# Nanobody substitutions at a helical face of Rhophilin-1

The target is the REM-1 domain of human Rhophilin-1. Its site is mostly helical, with a nonpolar patch bordered by charged and polar side chains. The binder is a 126-residue nanobody, numbered sequentially rather than by an antibody scheme. All structures, and all gains, losses and ties in binding, are computed rather than measured.

Target sequence: DSLTQIQCGQLQSRRAQIHQQIDKELQMRTGAENLYRATSNNRVRETVALELSYVNSNLQLLKEELEELSGGVDP

Starting nanobody: EVQLLESGGGEVQPGGSLRLSCAASGFALSDRATSWYRQAPGKQREWVSTITSDGRTYYAESVKGRFTISRDNAKNTLYLQMSSLRAEDTAVYYCAAAVFRFADIDYDDEDYYYYWGQGTLVTVKP

Co-folded model of the target and the binder:
């Protein structure tokens, strides 16, 4: 079924995109955590805490989307 | 891991030109703001220029019209084209990357940067 094959390829491509996005978010989290620990500037620390909140929210949404896609690739 | 490596420094006559490069690895330049800073001997490190993730550019007043920041996303390399160089431009030049995706931080405040290169020396002869 060519429609099923196209849909399968689209799901695999979307999964690859989600993994790339997760990698970028994890890298951002590492940098933000490093700056949070290193800085003595309270304004910077507050801004980093906001960035960490957004990163963690983005990671959760990406993980949920990845889980939603797991049922679309059955043998 | 994030790494930044500057090159292109050297000696130049007053009025001369140099182009500095900063090779980035571990992140894409289009994902965050990157900046040039410089530090002359015995002085505080000072902000020179920033290019944001979406490509907007900002310059310290002392270098406006003489320096141009740019980047090549395919090579993941940041540039600083310097012209009309003066004795007061003598310094070690550093590239730095922000940890933030947001475009509205104070780019001229070095406290917002965690990742720094080792620096490249620019000497403008008297």
């Amino acid at each position: 079924d060519s429609l099923t094959q196209i849909q399968c390829g689209q799901l695999q491509s979307r999964r690859a995109q989600i993994h790339q996005q997760i990698d970028k978010e994890l890298q951002m989290r590492t940098g933000a955590e490093n700056l949070y620990r290193a800085t003595s500037n309270n304004r910077v620390r507050e801004t980093v805490a906001l960035e960490l909140s957004y990163v963690n929210s983005n990671l959760q949404l990406l993980k949920e989307e990845l889980e939603e896609l797991s049922g679309g690739v059955d043998p | 891991e994030v790494q930044l490596l500057e090159s292109g420094g050297g000696e130049v006559q007053p009025g001369g030109s140099l182009r500095l490069s900063c090779a980035a690895s571990g992140f894409a330049l289009s994902d965050r703001a990157t900046s040039w800073y410089r530090q002359a001997p015995g002085k505080q490190r000072e902000w020179v220029s920033t290019i944001t993730s979406d490509g907007r550019t900002y310059y310290a007043e002392s270098v406006k019209g003489r320096f141009t920041i740019s980047r090549d996303n395919a090579k993941n390399t940041l540039y600083l084209q310097m012209s009309s160089l003066r004795a007061e431009d003598t310094a070690v030049y550093y590239c730095a990357a922000a940890v933030f995706r947001f475009a509205d931080i104070d780019y001229d405040d070095e406290d917002y940067y965690y990742y720094w290169g080792q620096g490249t020396l620019v000497t403008v002869k008297p």

In the starting model, the binder's CDR3 covers target G31, A32, L35, V44, T47 and V48 and forms salt bridges with E25, R43 and E51. CDR1 meets target K24 and Q27. Each round applies substitutions to the reference, the best design so far, and is compared with it.

## CDR3 over target G31 and L35

Round 1. As for V99P+D111E, the binder is predicted to end up binding better. P99 keeps valine's contacts with target G31 and L35 but not A32, while E111 retains the hydrogen bond to target N41. Nearby, binder F100 gains target M28 and V55 and loses V48. Proline may favorably restrict the loop backbone, although this round does not separate the substitutions. Both enter the reference.

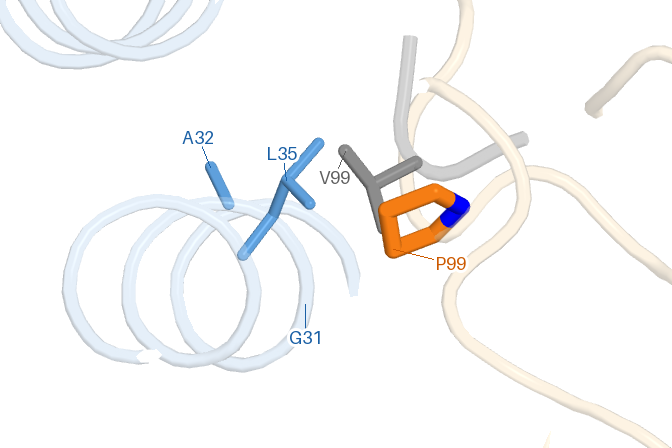
V99P beside target G31, A32 and L35, with the old side chain gray, the new one orange and target residues blue. Dashes in these pictures mark polar contacts in a single prediction; the text counts only contacts that most of the models share.

Round 2. As far as predicted binding goes, P99V+Y114H is strongly detrimental. In the reference, P99 rests against target G31 and L35, and Y114 against target N34, L35 and A38. The variant cannot be placed reliably, so its contacts are unknown, and the pair is dropped.

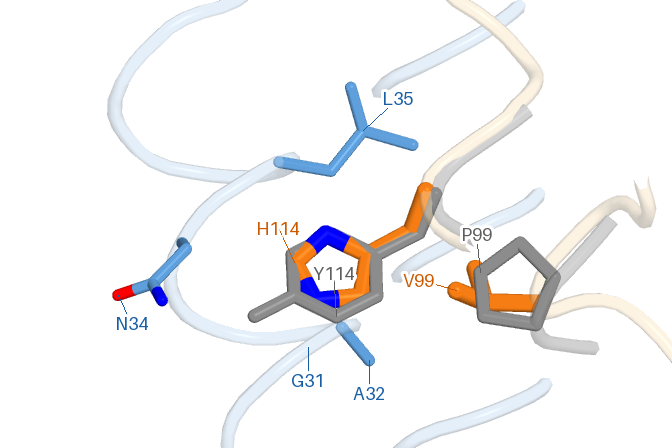
P99V+Y114H near target G31, A32, N34 and L35, with the old binder overlaid on the new pose.

Round 3. Applied alone, Y114H is predicted to be strongly detrimental to binding. Histidine keeps target N34 but loses L35 and A38, suggesting that the smaller, more polar ring suits this nonpolar surface less well. Y114 stays.

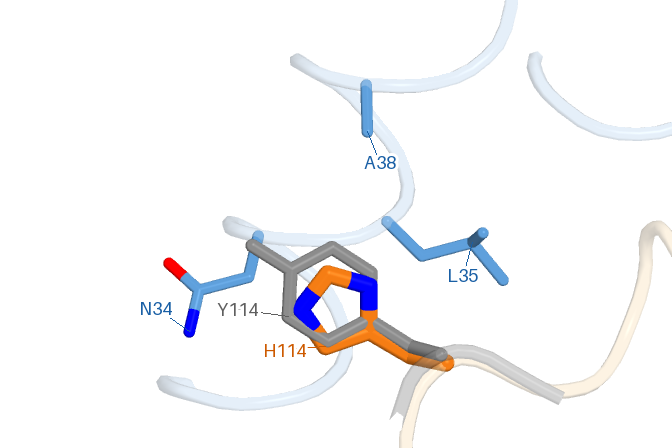
Y114H beside target N34, L35 and A38.

Round 4. Carrying P99F, the binder forms a modelled interaction far weaker than that of the reference. No dependable pose emerges. Proline lies against target G31, where the absence of a side chain permits a close approach, and a phenyl ring plausibly needs more room than is available. P99 stays.

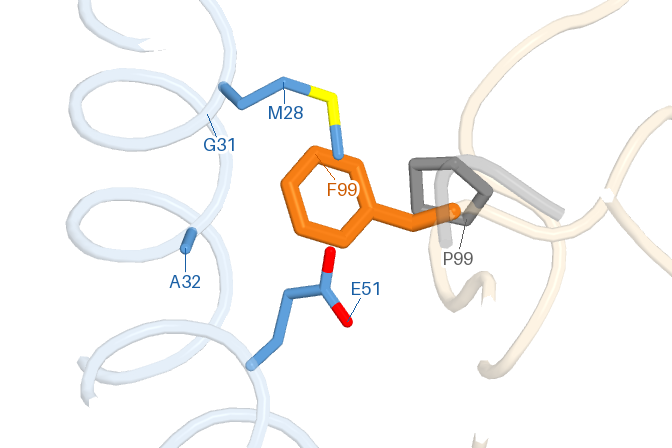
P99F near target M28, G31, A32 and E51, with the old binder overlaid on the new pose.

Round 5. The P99R+Y114H variant is predicted to be a much weaker binder than the reference. Both original residues touch target L35, and the placement of their replacements is uncertain. Because Y114H is unfavorable alone, arginine's share cannot be assigned. Neither is kept.

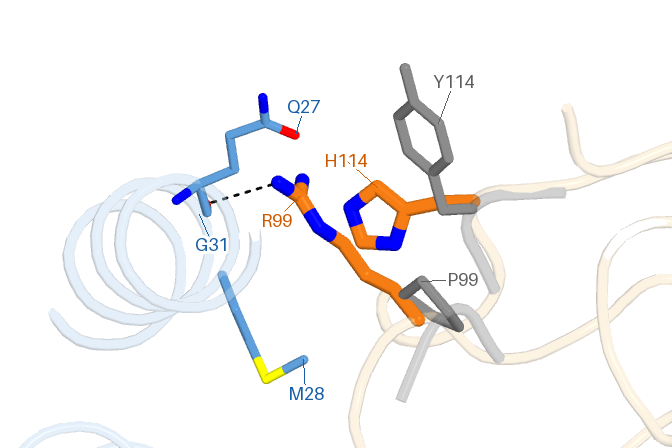
P99R+Y114H near target Q27, M28 and G31, with the old binder overlaid on the new pose.

## Around target K24, M28 and E51

Round 6. With D31W+Y115H, the binder is expected to end up binding far worse. In the reference, D31 pairs with target K24 and touches M28, while Y115 grazes target Q27, G31 and N34. Tryptophan cannot supply that salt bridge, but without a reliable pose or a separate test, the cause remains open. The pair is discarded.

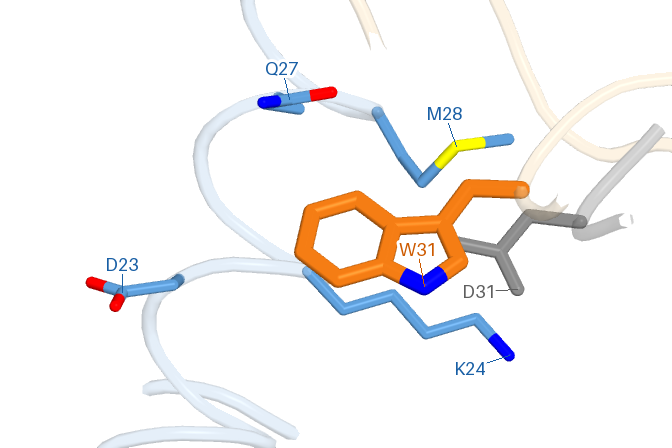
D31W beside target D23, K24, Q27 and M28.

Round 7. As far as computed binding goes, F100S is about neutral. Serine gives up target V55, keeps M28 and E51, and adds a hydrogen bond to E51. Binder R101 also gains a salt bridge to target E51. New polar contacts may offset the lost ring, and the reference keeps F100.

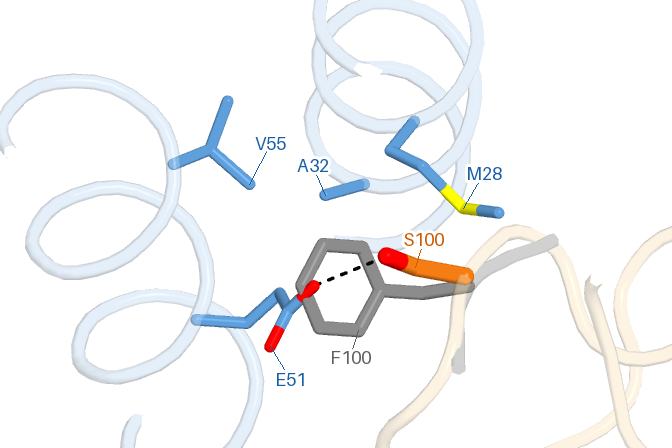
F100S beside target M28, A32, E51 and V55.

Round 8. Applied to this binder, F102I is predicted to be beneficial for binding. Phenylalanine contacts target L35, T47, V48 and E51, whereas isoleucine contacts T47, L50 and E51 and makes a backbone hydrogen bond to E51. Binder F100 leaves target M28 and takes over L35, T47 and V48. The smaller side chain appears to let its neighbor fill the nonpolar patch while the backbone approaches the glutamate. F102I is carried forward.

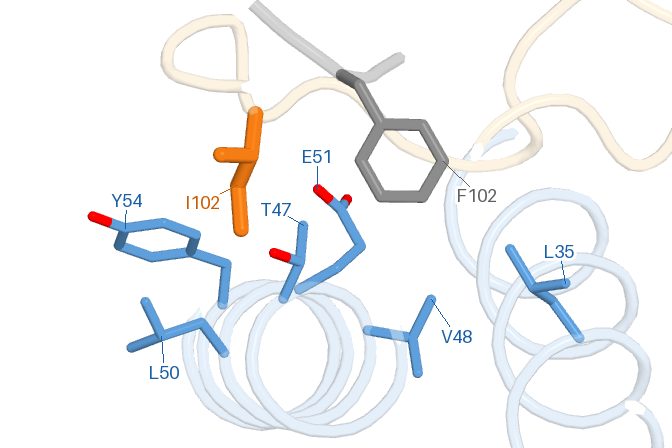
F102I among target L35, T47, V48, L50, E51 and Y54.

## CDR3 from target N41 to the acidic patch

Round 9. Carrying P99T+Y112H, the binder is predicted to interact far more weakly than the reference. The substitutions replace proline at target G31 and L35 and tyrosine at target V44 and T47, and the resulting pose is unreliable. Added polarity at either contact could be responsible. Neither is retained.

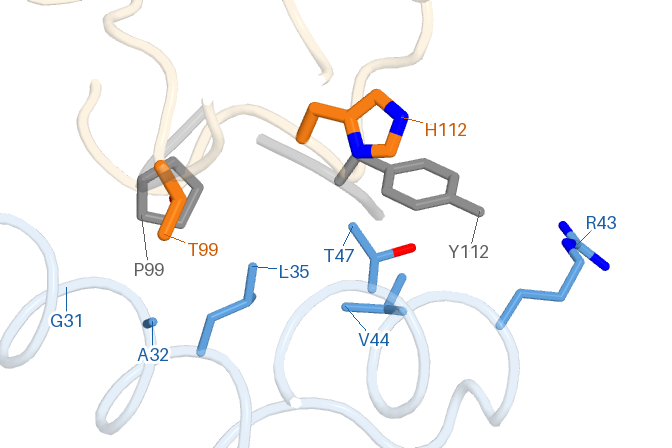
P99T+Y112H near target G31, A32, L35, R43, V44 and T47.

Round 10. The E111D variant is essentially no different from the reference in predicted binding. Either carboxylate hydrogen-bonds to target N41, so side-chain length seems to matter little. This points to V99P as the likelier source of the round 1 gain, although the background now includes I102. E111 stays.

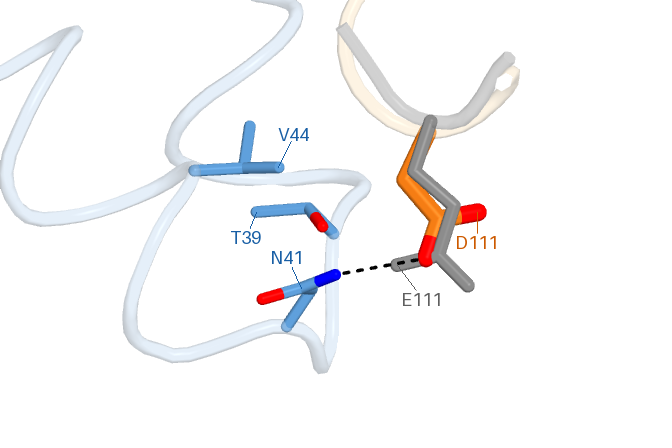
E111D beside target T39, N41 and V44.

Round 11. As for R101L+Y112L, the modelled binder ends up binding far worse. R101 forms salt bridges with target E25 and E51, whereas L101 holds no consistent contact. L112 keeps target V44 but loses T47. Lost charge pairing and reduced packing may both contribute, and the pair is dropped.

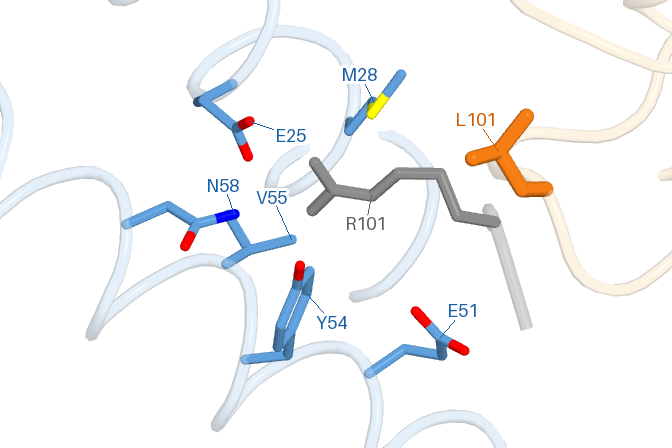
R101L near target E25, M28, E51, Y54, V55 and N58.

Round 12. For predicted binding to the target, F100H+Y112I is strongly detrimental. The reference has F100 against target L35, T47, V48 and E51, and Y112 against target V44 and T47. Histidine may suit this largely nonpolar setting poorly, but the variant has no trustworthy placement and the effects are not separated. Both original rings stay.

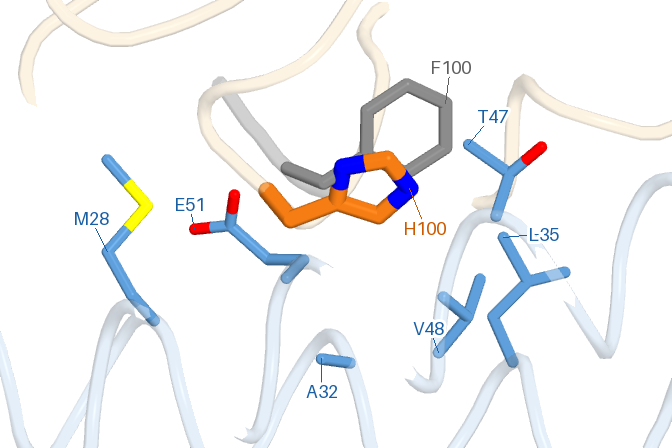
F100H near target M28, A32, L35, T47, V48 and E51.

Round 13. Applied alone, R101L is predicted to be strongly detrimental to binding. Leucine only brushes target E51, losing the salt bridges to E25 and E51 and the backbone hydrogen bond to E51. This acidic patch appears to need a positive partner, and its removal could by itself account for round 11. R101 is retained.

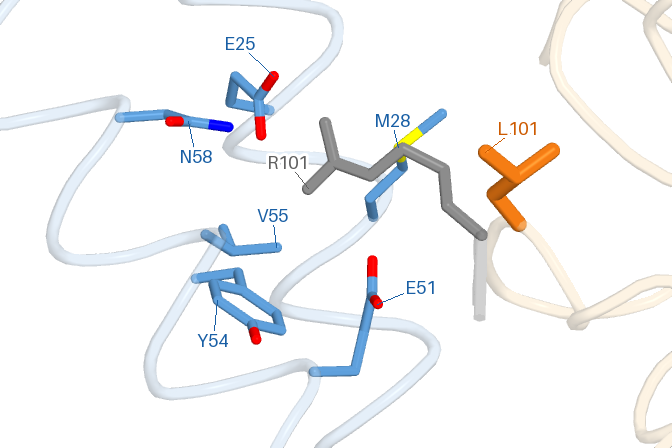
R101L beside target E25, M28, E51, Y54, V55 and N58.

## The flanks at target Q27, N34 and R43

Round 14. Carrying E111D+Y114H, the binder forms a computed interaction weaker than that of the reference. D111 still bonds to target N41, and H114 still touches target N34 and L35, so these contacts do not explain the decline. Since E111D alone is neutral on this reference, histidine is the likelier cause. Neither is adopted.

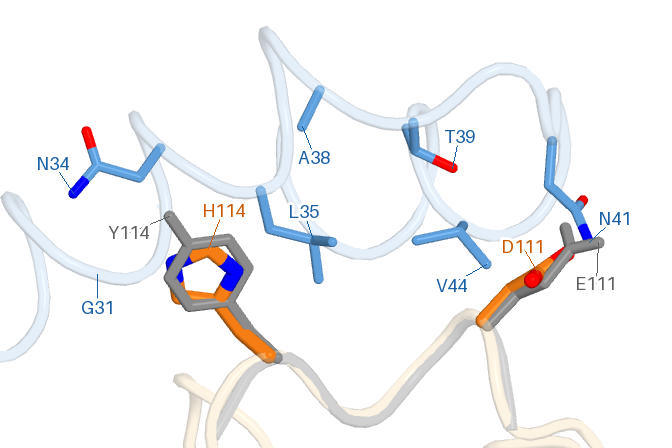
E111D+Y114H near target N34, L35, A38, N41 and V44.

Round 15. The Y115S variant is expected to be a much weaker binder than the reference. Tyrosine hydrogen-bonds to target Q27, while the serine variant has no well-defined binding mode. Serine keeps a hydroxyl but lacks the ring's reach and bulk, which may also support the loop. Y115 stays.

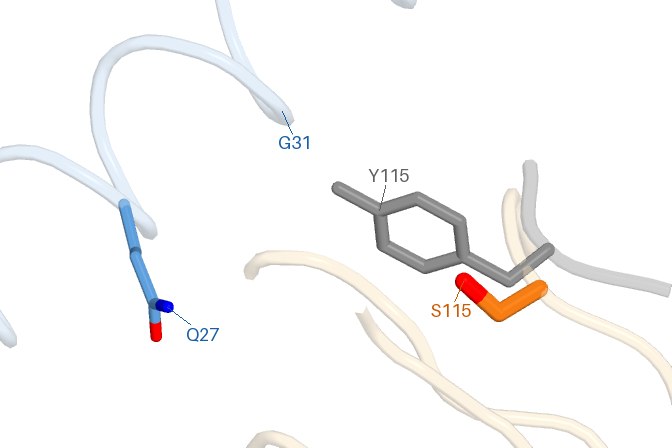
Y115S beside target Q27 and G31.

Round 16. As for D106Y, the binder is predicted to end up binding slightly worse. A salt bridge with target R43 gives way to a glancing contact with T47. The small penalty suggests that this charge pair matters less than those of binder R101. D106 is kept.

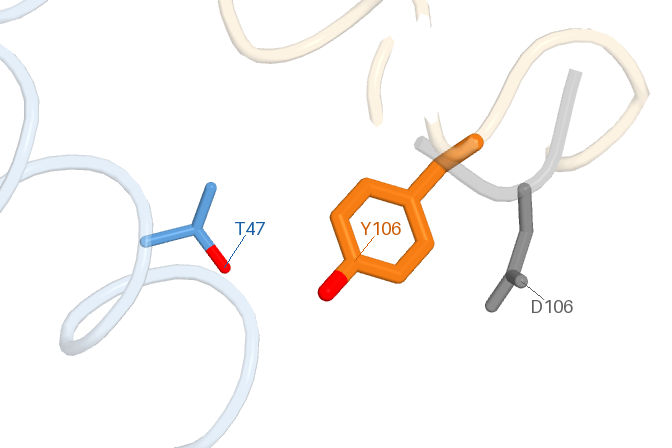
D106Y near target T47, with the old binder overlaid on the new pose.

Round 17. As far as modelled binding goes, R32M is slightly beneficial. Both side chains at this CDR1 position contact target M28, for which uncharged methionine may be the better partner. Binder A103 also gains a backbone hydrogen bond to target E51, and binder Y114 reaches target A38, so the benefit may be partly indirect. R32M joins the reference.

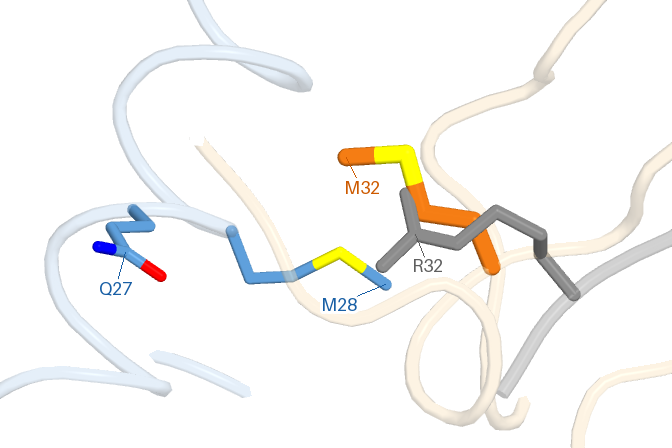
R32M beside target Q27 and M28.

Round 18. Applied to this binder, Y112F is predicted to be roughly neutral for binding. Phenylalanine loses the hydrogen bond to target R43 but still lies against V44 and T47, suggesting that the hydroxyl is dispensable. The reference keeps Y112.

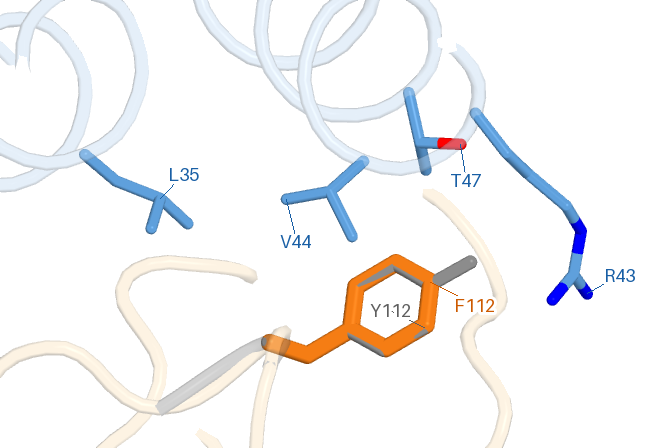
Y112F beside target L35, R43, V44 and T47.

Round 19. Carrying Y114H, the binder forms a predicted interaction weaker than that of the current reference. Histidine retains target N34 and L35 but loses A38, and binder Y115 loses its hydrogen bond to target N34. The contact changes vary between backgrounds, so a generally poorer fit is more plausible than any single missing contact. Y114 stays.

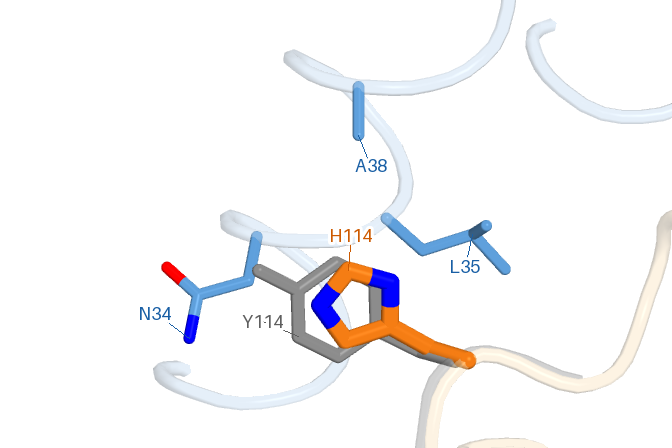
Y114H near target N34, L35 and A38.

## The interface as a whole

The best design is the round 17 reference, R32M+V99P+F102I+D111E. It is predicted to bind far better than the starting nanobody, and its interface is modelled with confidence.

Final sequence: EVQLLESGGGEVQPGGSLRLSCAASGFALSDMATSWYRQAPGKQREWVSTITSDGRTYYAESVKGRFTISRDNAKNTLYLQMSSLRAEDTAVYYCAAAPFRIADIDYDDEEYYYYWGQGTLVTVKP

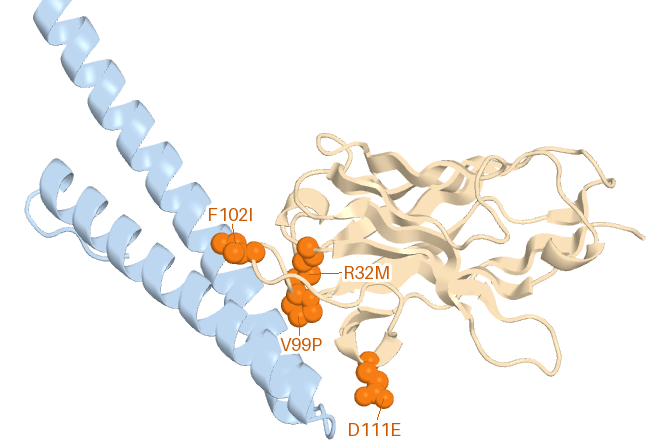
The whole final complex, with the target pale blue, the binder pale orange and side chains that differ from the start as orange spheres.

The predictions favor an interface carried by CDR3, with compact P99 against target G31, A32 and L35 and positively charged R101 at the acidic patch of target E25 and E51. Isoleucine is preferred to phenylalanine at binder position 102. In the final model it touches target Y54, the backbone of binder residues 101 to 103 hydrogen-bonds to target E51, and binder F100 covers target L35, T47 and V48. Serine is tolerated at position 100, but is tested only before F102I.

Around this core, the predictions favor Y114 over target N34, L35 and A38, Y115 beside target G31 and N34, and tyrosine or phenylalanine at binder position 112 against target V44 and T47. Either acidic residue serves at position 111, facing target N41. Methionine at binder position 32 and aspartate at 106 are mild preferences.

The clearest changes to avoid, because each alone lowers predicted binding, are a bulky ring at binder position 99, leucine in place of the charge at 101, histidine at 114 and serine at 115.